Engineer: The target is a putative endoribonuclease L-PSP from Enterobacterales: MTKTSITTNKLATPAGPFPAAATFQNLAFISGQVGQDPATGKLVGDSLTEQAHQALRNLFVATEAAGGNKDTIVKINCYLLTMDDFASFNEVYKTYFEPGQCPARTCVAVYQLPLGAKVEVEAIATRDTNV

The starting binder is a nanobody, numbered sequentially along its chain: AVQLQASGGGFVQPGGSLRLSCAASGFSLEFTLMGWFRQAPGKEREFVSSISPVDRTTNYADSVKGRFTISRDNSKNTVYLQMNSLRAEDTATYYCAKPLRRTSSSGASYWGQGTQVTVSS

Folding the sequences together gives this model.
């Protein structure tokens, strides 16, 4: 079994040499997403809240391209510029997942993110092998 | 609380049409795989149709292909099933659901309340 790289035209063009996701068997590994507007490639706004909404939406677009969906995500890693944004991020985050259906999660602060973003998210999901 | 409310069932003559609606509350249909299943008396619940959230790819069980059309309206948080050319074997309770997979018969992560469809002369 070999890995497959997944691209999609529903997201901004990647700034570097990586696909929207890579798949192996029934698993999809979703590349990190920041709050870029898919049409312009620019961050959607200055606030953590605006960027978090868009980053999660971009993550779900990439997940579907890889044969999964929001409800098949098993792990999300979240990267913030500061844990001061943790409460605001959680308020956005909880609008996307039902209680009892949340994926496993890691959330940490990092020194810098691409484009000067305030948040980046990545995921591992299960996928349909017949897509 | 998460709820899926199916409606639009009823009694219809063979060859007739019905349109089922499934209103979602407690979550957004955006980015959610949605589908329809049905269960006739004494039979297992079976897959009918699904629709993907982003690319809108539709899938149908062979028994309904060409007769049923699934659609979604995210602005109304609602999924639809247009059922044409109905047959007696389409008689079942129809359930709106969050399927586990696009074409899987393995079920769903969440089931709504069913609506009865009865096709009889």
């Amino acid at each position: 079994m070999t890995k497959t790289s997944i691209t999609t035209n529903k997201l901004a063009t990647p700034a570097g040499p990586f696909p929207a996701a890579a798949t192996f068997q029934n698993l999809a590994f979703i590349s990190g997403q920041v709050g870029q507007d898919p049409a312009t490639g620019k961050l959607v706004g200055d606030s953590l809240t605006e960027q978090a909404h868009q980053a999660l939406r971009n993550l779900f677009v990439a997940t579907e391209a890889a044969g999964g969906n929001k409800d098949t995500i098993v792990k999300i890693n979240c990267y913030l510029l500061t844990m001061d944004d943790f409460a605001s991020f959680n308020e956005v985050y909880k609008t996307y997942f039902e209680p009892g259906q949340c994926p496993a999660r890691t959330c940490v602060a990092v020194y810098q993110l691409p484009l000067g973003a305030k948040v980046e998210v990545e995921a591992i999901a299960t996928r349909d092998t017949n897509v | 609380a998460v709820q899926l409310q199916a409606s639009g069932g009823g009694f219809v003559q063979p060859g007739g049409s019905l349109r089922l609606s499934c209103a979602a509350s407690g979550f957004s249909l955006e980015f959610t795989l949605m589908g329809w299943f049905r269960q006739a008396p004494g039979k297992e619940r079976e897959f009918v149709s699904s629709i993907s959230p982003v690319d809108r790819t539709t899938n149908y069980a062979d028994s309904v292909k060409g007769r049923f059309t699934i659609s979604r309206d995210n602005s109304k948080n609602t999924v639809y099933l247009q059922m044409n050319s109905l047959r007696a074997e389409d008689t079942a309770t129809y359930y709106c659901a969050k399927p586990l997979r696009r074409t899987s018969s393995s079920g769903a992560s969440y089931w709504g309340q069913g609506t009865q469809v009865t096709v009889s002369s």

Analyst: Every structure and binding outcome here is computed rather than measured.

Engineer: The binder's Glu30, in CDR1, forms a salt bridge with target Arg57. Does E30K make this binder stickier?

Analyst: No, it is predicted to be less sticky, so Glu30 stays. No reliable bound arrangement emerges. Lysine probably replaces an attraction to the arginine with repulsion.

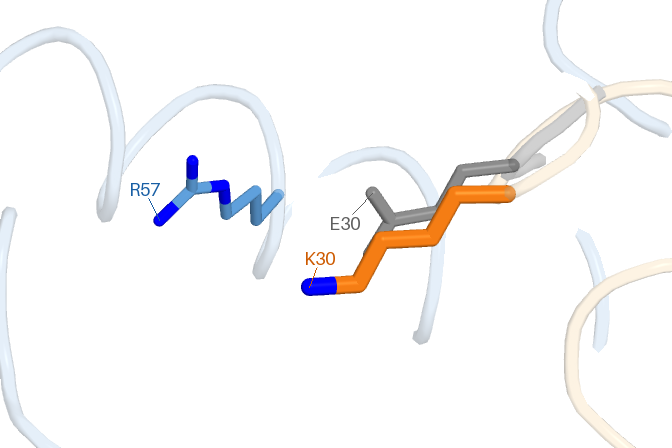
E30K is shown with the old side chain in gray, the new one in orange and target Arg57 in blue. In every panel, a dashed line is a polar contact in that particular model; the text counts only contacts that most of the models share.

Engineer: Asp55, in CDR2, sits near target Glu64, another negative charge. Does the D55F mutant bind more tightly than the starting design?

Analyst: Yes, far more tightly in the predictions, making it the best design so far. Phe55 rests against target Lys10, Glu64 and Ala65, with a backbone hydrogen bond to Glu64. Binder Ser52 also gains a hydrogen bond to that glutamate, and binder Leu100 picks up target Asn69 and Asp71. The ring likely suits the nonpolar surface formed by alanine and the carbon stems of the charged residues.

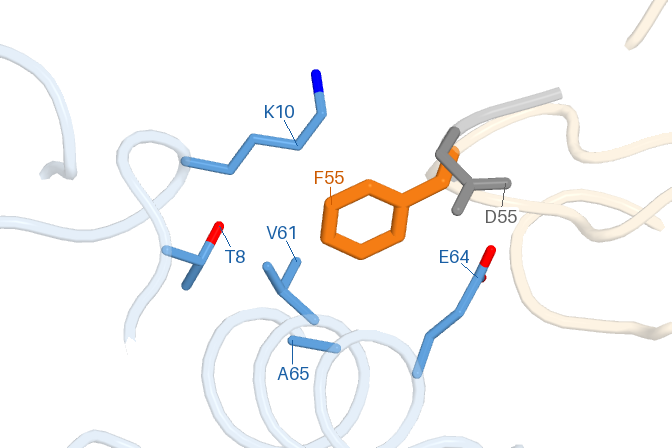
D55F is shown with target Lys10, Glu64 and Ala65.

Engineer: Will F55Y, adding a hydroxyl to the ring on that patch, let the binder engage more strongly?

Analyst: No, less strongly, as modelled. Tyr55 keeps those contacts and adds a hydrogen bond to target Thr8, but binder Phe27 loses target Glu98 and binder Val54 loses target Val61. Accommodating the hydroxyl may shift the binder at the expense of packing.

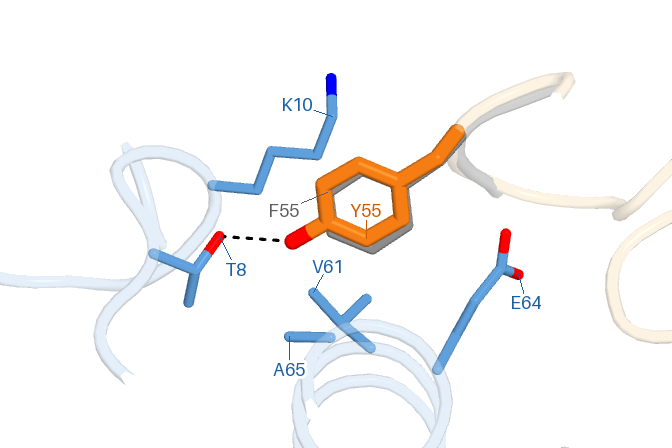
F55Y is shown with target Thr8, Lys10, Val61, Glu64 and Ala65.

Engineer: F55N puts a small, neutral amide where the ring meets target Lys10, Glu64 and Ala65. Is it deleterious to binding?

Analyst: Yes, it is predicted to be severely deleterious, with no dependable placement on the target. Avoiding a negative charge here is apparently not enough without the ring's hydrophobic packing.

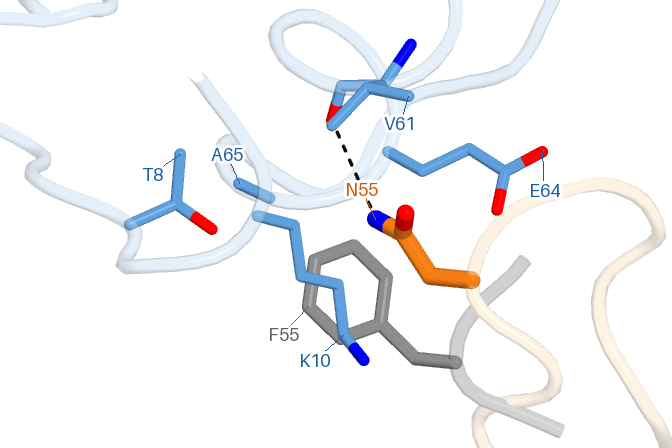
F55N is shown with target Lys10, Glu64 and Ala65.

Engineer: Leu33, in CDR1, only grazes target Asn69. Does L33Y reduce affinity?

Analyst: Yes, it reduces the computed affinity. Tyr33 makes fuller contact with that asparagine, so the contacts don't explain the loss.

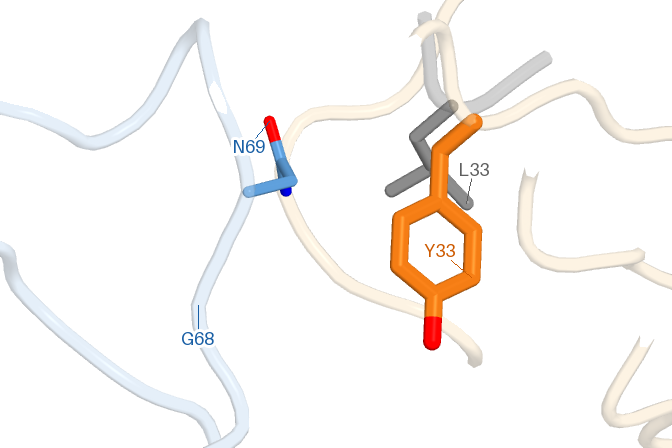
L33Y is shown with target Gly68 and Asn69.

Engineer: Arg101, in CDR3, has a hydrogen bond to target Thr126 and a salt bridge to target Asp128. Does R101N make the binder stickier?

Analyst: No, it is modelled as about equally sticky, and Arg101 stays. Asn101 just brushes the aspartate, and binder Leu100 comes off target Asp71. The arginine's bonds seem to add little net benefit, perhaps because water competes for them.

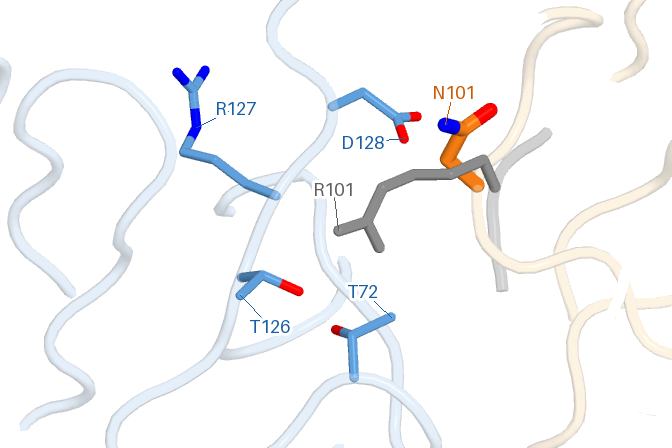
R101N is shown with target Thr126, Arg127 and Asp128.

Engineer: Val54, in CDR2, lies against target Val61 and Glu64, with a backbone hydrogen bond to the latter. Does the V54Y mutant bind more tightly than the best design so far?

Analyst: No, it is expected to bind less tightly. Tyr54 keeps the backbone bond and the valine contact, but packs against target Lys10 instead of Glu64. Binder Phe27 also loses target Glu98. The site may fit a compact side chain better.

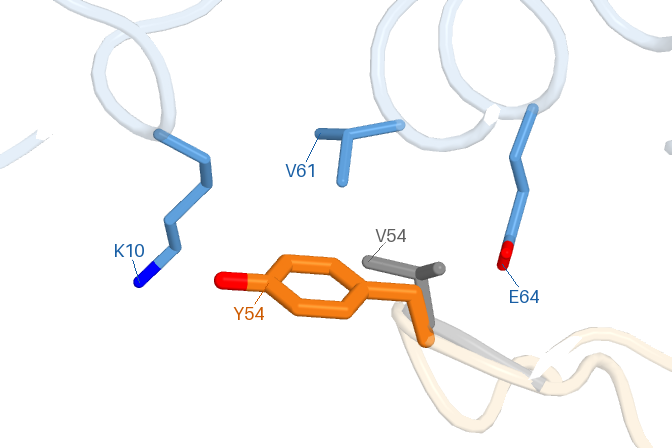
V54Y is shown with target Lys10, Val61 and Glu64.

Engineer: E30V replaces the binder's salt-bridge partner for target Arg57 with a nonpolar residue. Will the binder engage more strongly?

Analyst: No, less strongly, according to the prediction. Val30 finds no lasting contact, and binder Phe27 leaves target Glu98. Since both valine and lysine fall short, the negative charge probably matters.

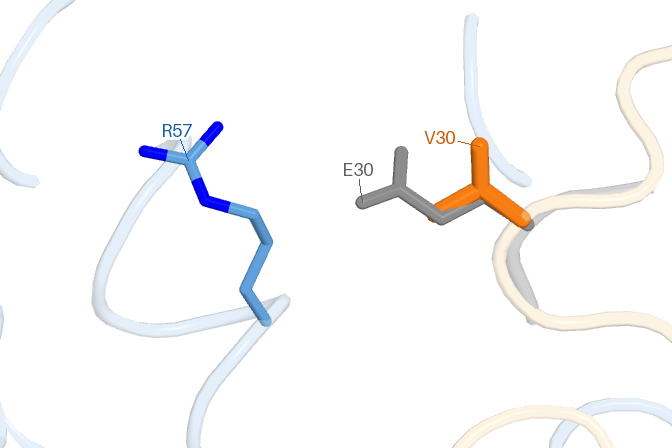
E30V is shown with target Arg57.

Engineer: Phe31, in CDR1, nestles among target Arg57, Phe60, Lys70 and Tyr96. Is F31S deleterious?

Analyst: Yes, predicted binding is far weaker, and the complex has no trustworthy arrangement. The ring likely anchors the binder among aromatic rings and long side-chain stems, a space that small, polar serine cannot fill.

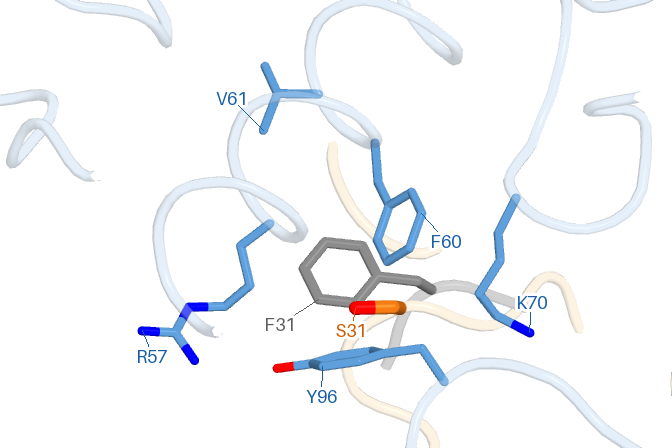
F31S is shown with target Arg57, Phe60, Lys70 and Tyr96.

Engineer: Arg102, in CDR3, lies against target Asp128 and forms a salt bridge with it. Does R102Y reduce affinity?

Analyst: No, it leaves predicted affinity about as is, and Arg102 stays. Tyr102 packs against target Asp128 and Val131, makes a backbone hydrogen bond to that aspartate, and hydrogen-bonds to the backbone of target Gly68. Binder Lys98 gains packing with target Asp71. These contacts plausibly offset the lost salt bridge.

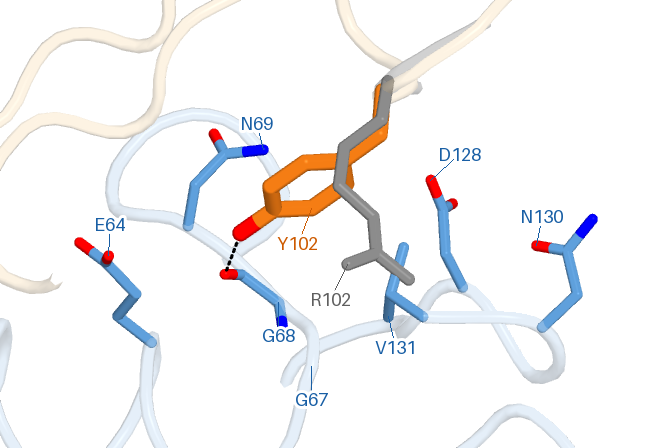
R102Y is shown with target Gly68, Asp128 and Val131.

Engineer: Pro53, in CDR2, rests on target Glu64. Does P53Y make the binder stickier?

Analyst: Yes, it is predicted to be stickier, and P53Y joins D55F in the best design so far. Tyr53 makes a backbone hydrogen bond to that glutamate, and binder Ser52 now packs there. Binder Lys98 settles against target Asp71, while binder Phe27 loses target Glu98. Tyrosine may help the loop seat better, though the contacts show no direct role for its ring.

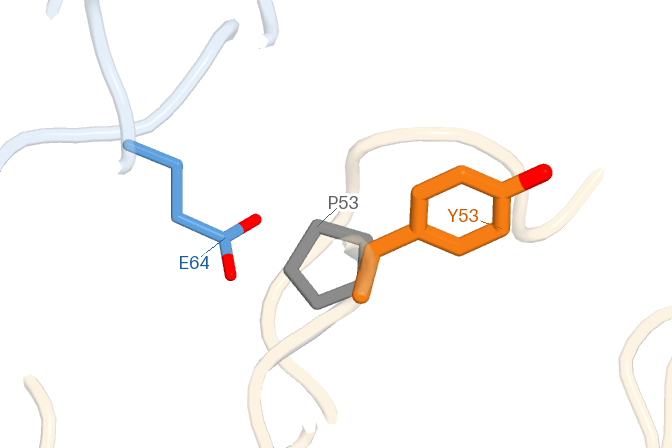
P53Y is shown with target Glu64.

Engineer: Tyr110, in CDR3, leans on target Glu98 and hydrogen-bonds to it. Will Y110R let the binder engage more strongly?

Analyst: No, about as strongly in the model, so Tyr110 stays. Arg110 forms a salt bridge with the glutamate. The backbones of binder Phe31 and target Lys70 gain a hydrogen bond, while binder Lys98 loses its packing with target Asp71. It looks like an even trade.

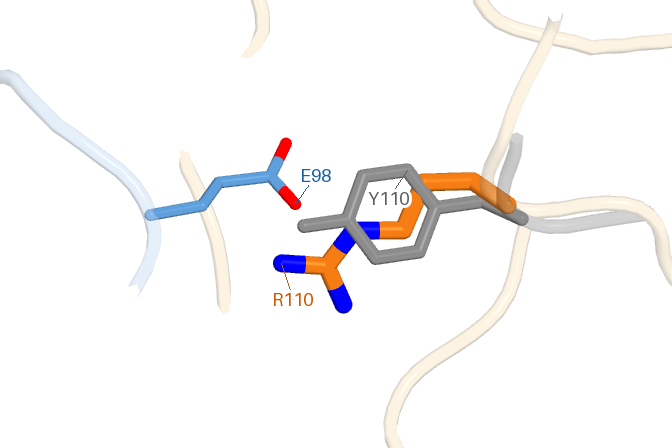
Y110R is shown with target Glu98.

Engineer: Thr32, in CDR1, makes only glancing contact with target Lys70 and Asp71. Is T32Y deleterious?

Analyst: Yes, it is computed to be deleterious. Tyr32 presses against both, and binder Glu30 and Phe31 gain backbone hydrogen bonds to target Lys70. However, binder Lys98 stops packing against target Asp71. The ring may crowd this area, but the contacts alone don't account for the decline.

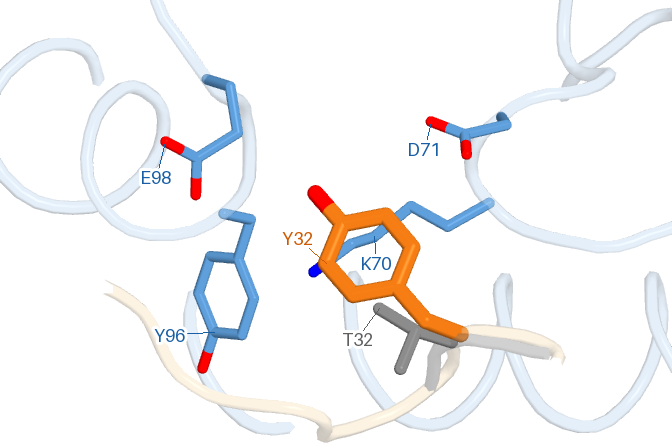
T32Y is shown with target Lys70, Asp71, Tyr96 and Glu98.

Engineer: Binder Phe55 still covers target Lys10, Glu64 and Ala65. With P53Y in place, does F55D reduce affinity?

Analyst: Yes, it reduces predicted affinity. Asp55 keeps the backbone bond to target Glu64 and forms a salt bridge with target Lys10, which binder Val54 now also touches. That apparently cannot repay losing the ring and placing an acid beside the glutamate.

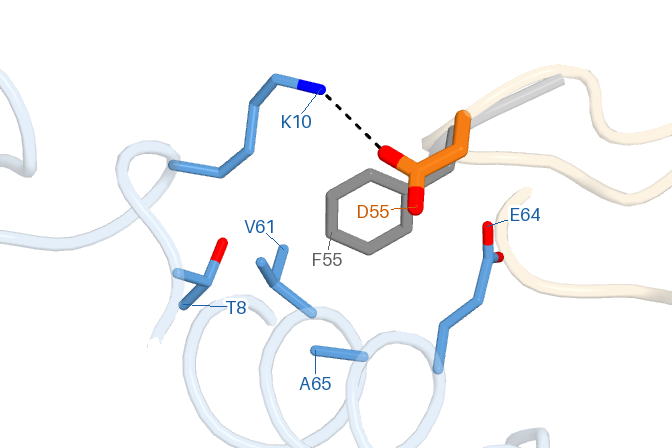
F55D is shown with target Lys10, Glu64 and Ala65.

Engineer: Pro99, in CDR3, has no consistent contact with the target. Does the P99L mutant bind more tightly than the best design so far?

Analyst: Yes, it is predicted to bind more tightly, and this substitution is carried forward. Leu99 hardly reaches target Asn69, too little to explain the gain. Releasing proline's backbone constraint might let the loop sit more favorably.

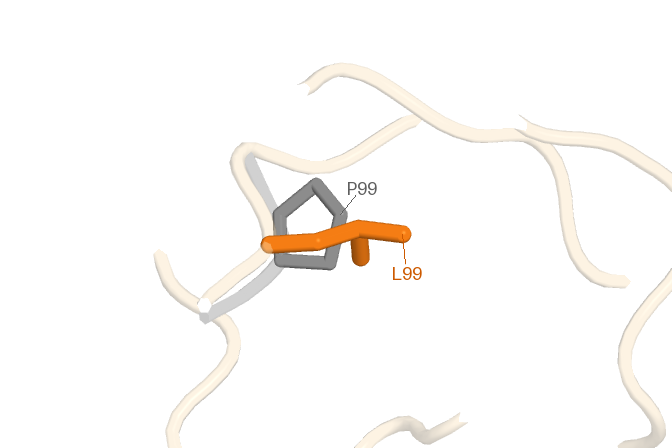
P99L is shown with no target residue close enough to draw.

Engineer: Binder Tyr53 holds target Glu64 through a backbone hydrogen bond. Will Y53N let the binder engage more strongly?

Analyst: No, it is expected to engage less strongly, so Tyr53 stays. Asn53 makes the same bond, and binder Val54 gains contact with target Lys10. That bond alone therefore cannot explain tyrosine's advantage, which may lie in shaping the loop.

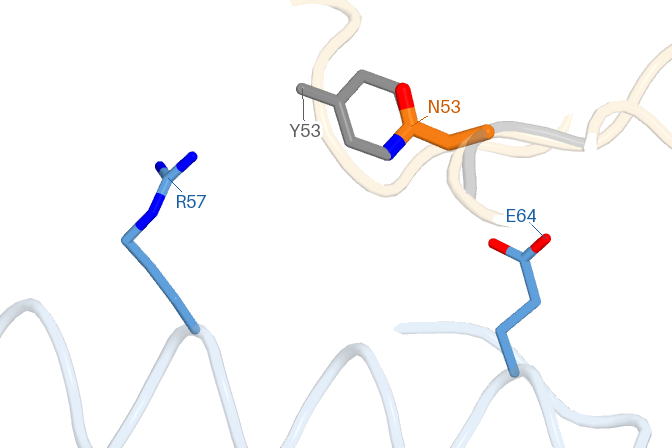
Y53N is shown with target Arg57 and Glu64.

Engineer: Which design is best overall?

Analyst: The P53Y+D55F+P99L mutant, predicted to bind far better than the start, with a confidently modelled interface: AVQLQASGGGFVQPGGSLRLSCAASGFSLEFTLMGWFRQAPGKEREFVSSISYVFRTTNYADSVKGRFTISRDNSKNTVYLQMNSLRAEDTATYYCAKLLRRTSSSGASYWGQGTQVTVSS

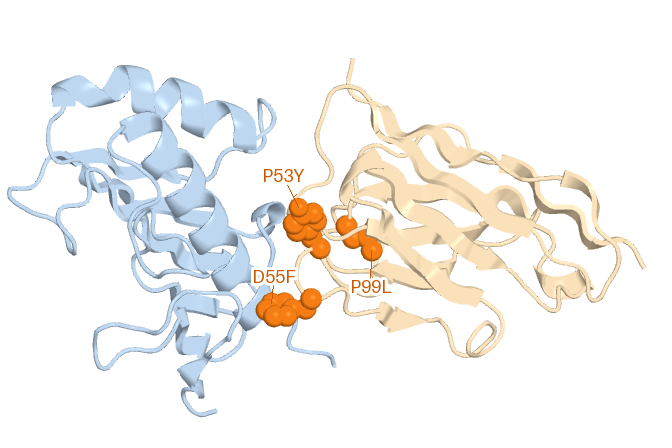
The final complex is shown with the target in pale blue, the binder in pale orange and the side chains changed by P53Y+D55F+P99L as orange spheres.

Engineer: What does this target want from a binder?

Analyst: The predictions favor two phenylalanine anchors: binder Phe31 against target Arg57, Phe60 and Lys70, and binder Phe55 against target Lys10, Glu64 and Ala65. They also favor an acid at binder position 30 for target Arg57, and a compact hydrophobic residue at 54 for target Val61. Target Glu64 is held by hydrogen bonds from binder Ser52 and the backbone of positions 53 to 55. The binder's Tyr53 and Leu99 help, possibly through loop shape.

In CDR3, Lys98 pairs with target Asp71 and Glu98, and Leu100 lies against target Asp71 and Thr72, though no mutant tests either position. Binder positions 101, 102 and 110 each tolerate the substitution tried.

On the binder, the predictions disfavor small polar residues at either anchor, a ring hydroxyl at 55, losing the acid at 30, asparagine at 53, and bulky tyrosine at 32, 33 or 54, even where it adds contacts.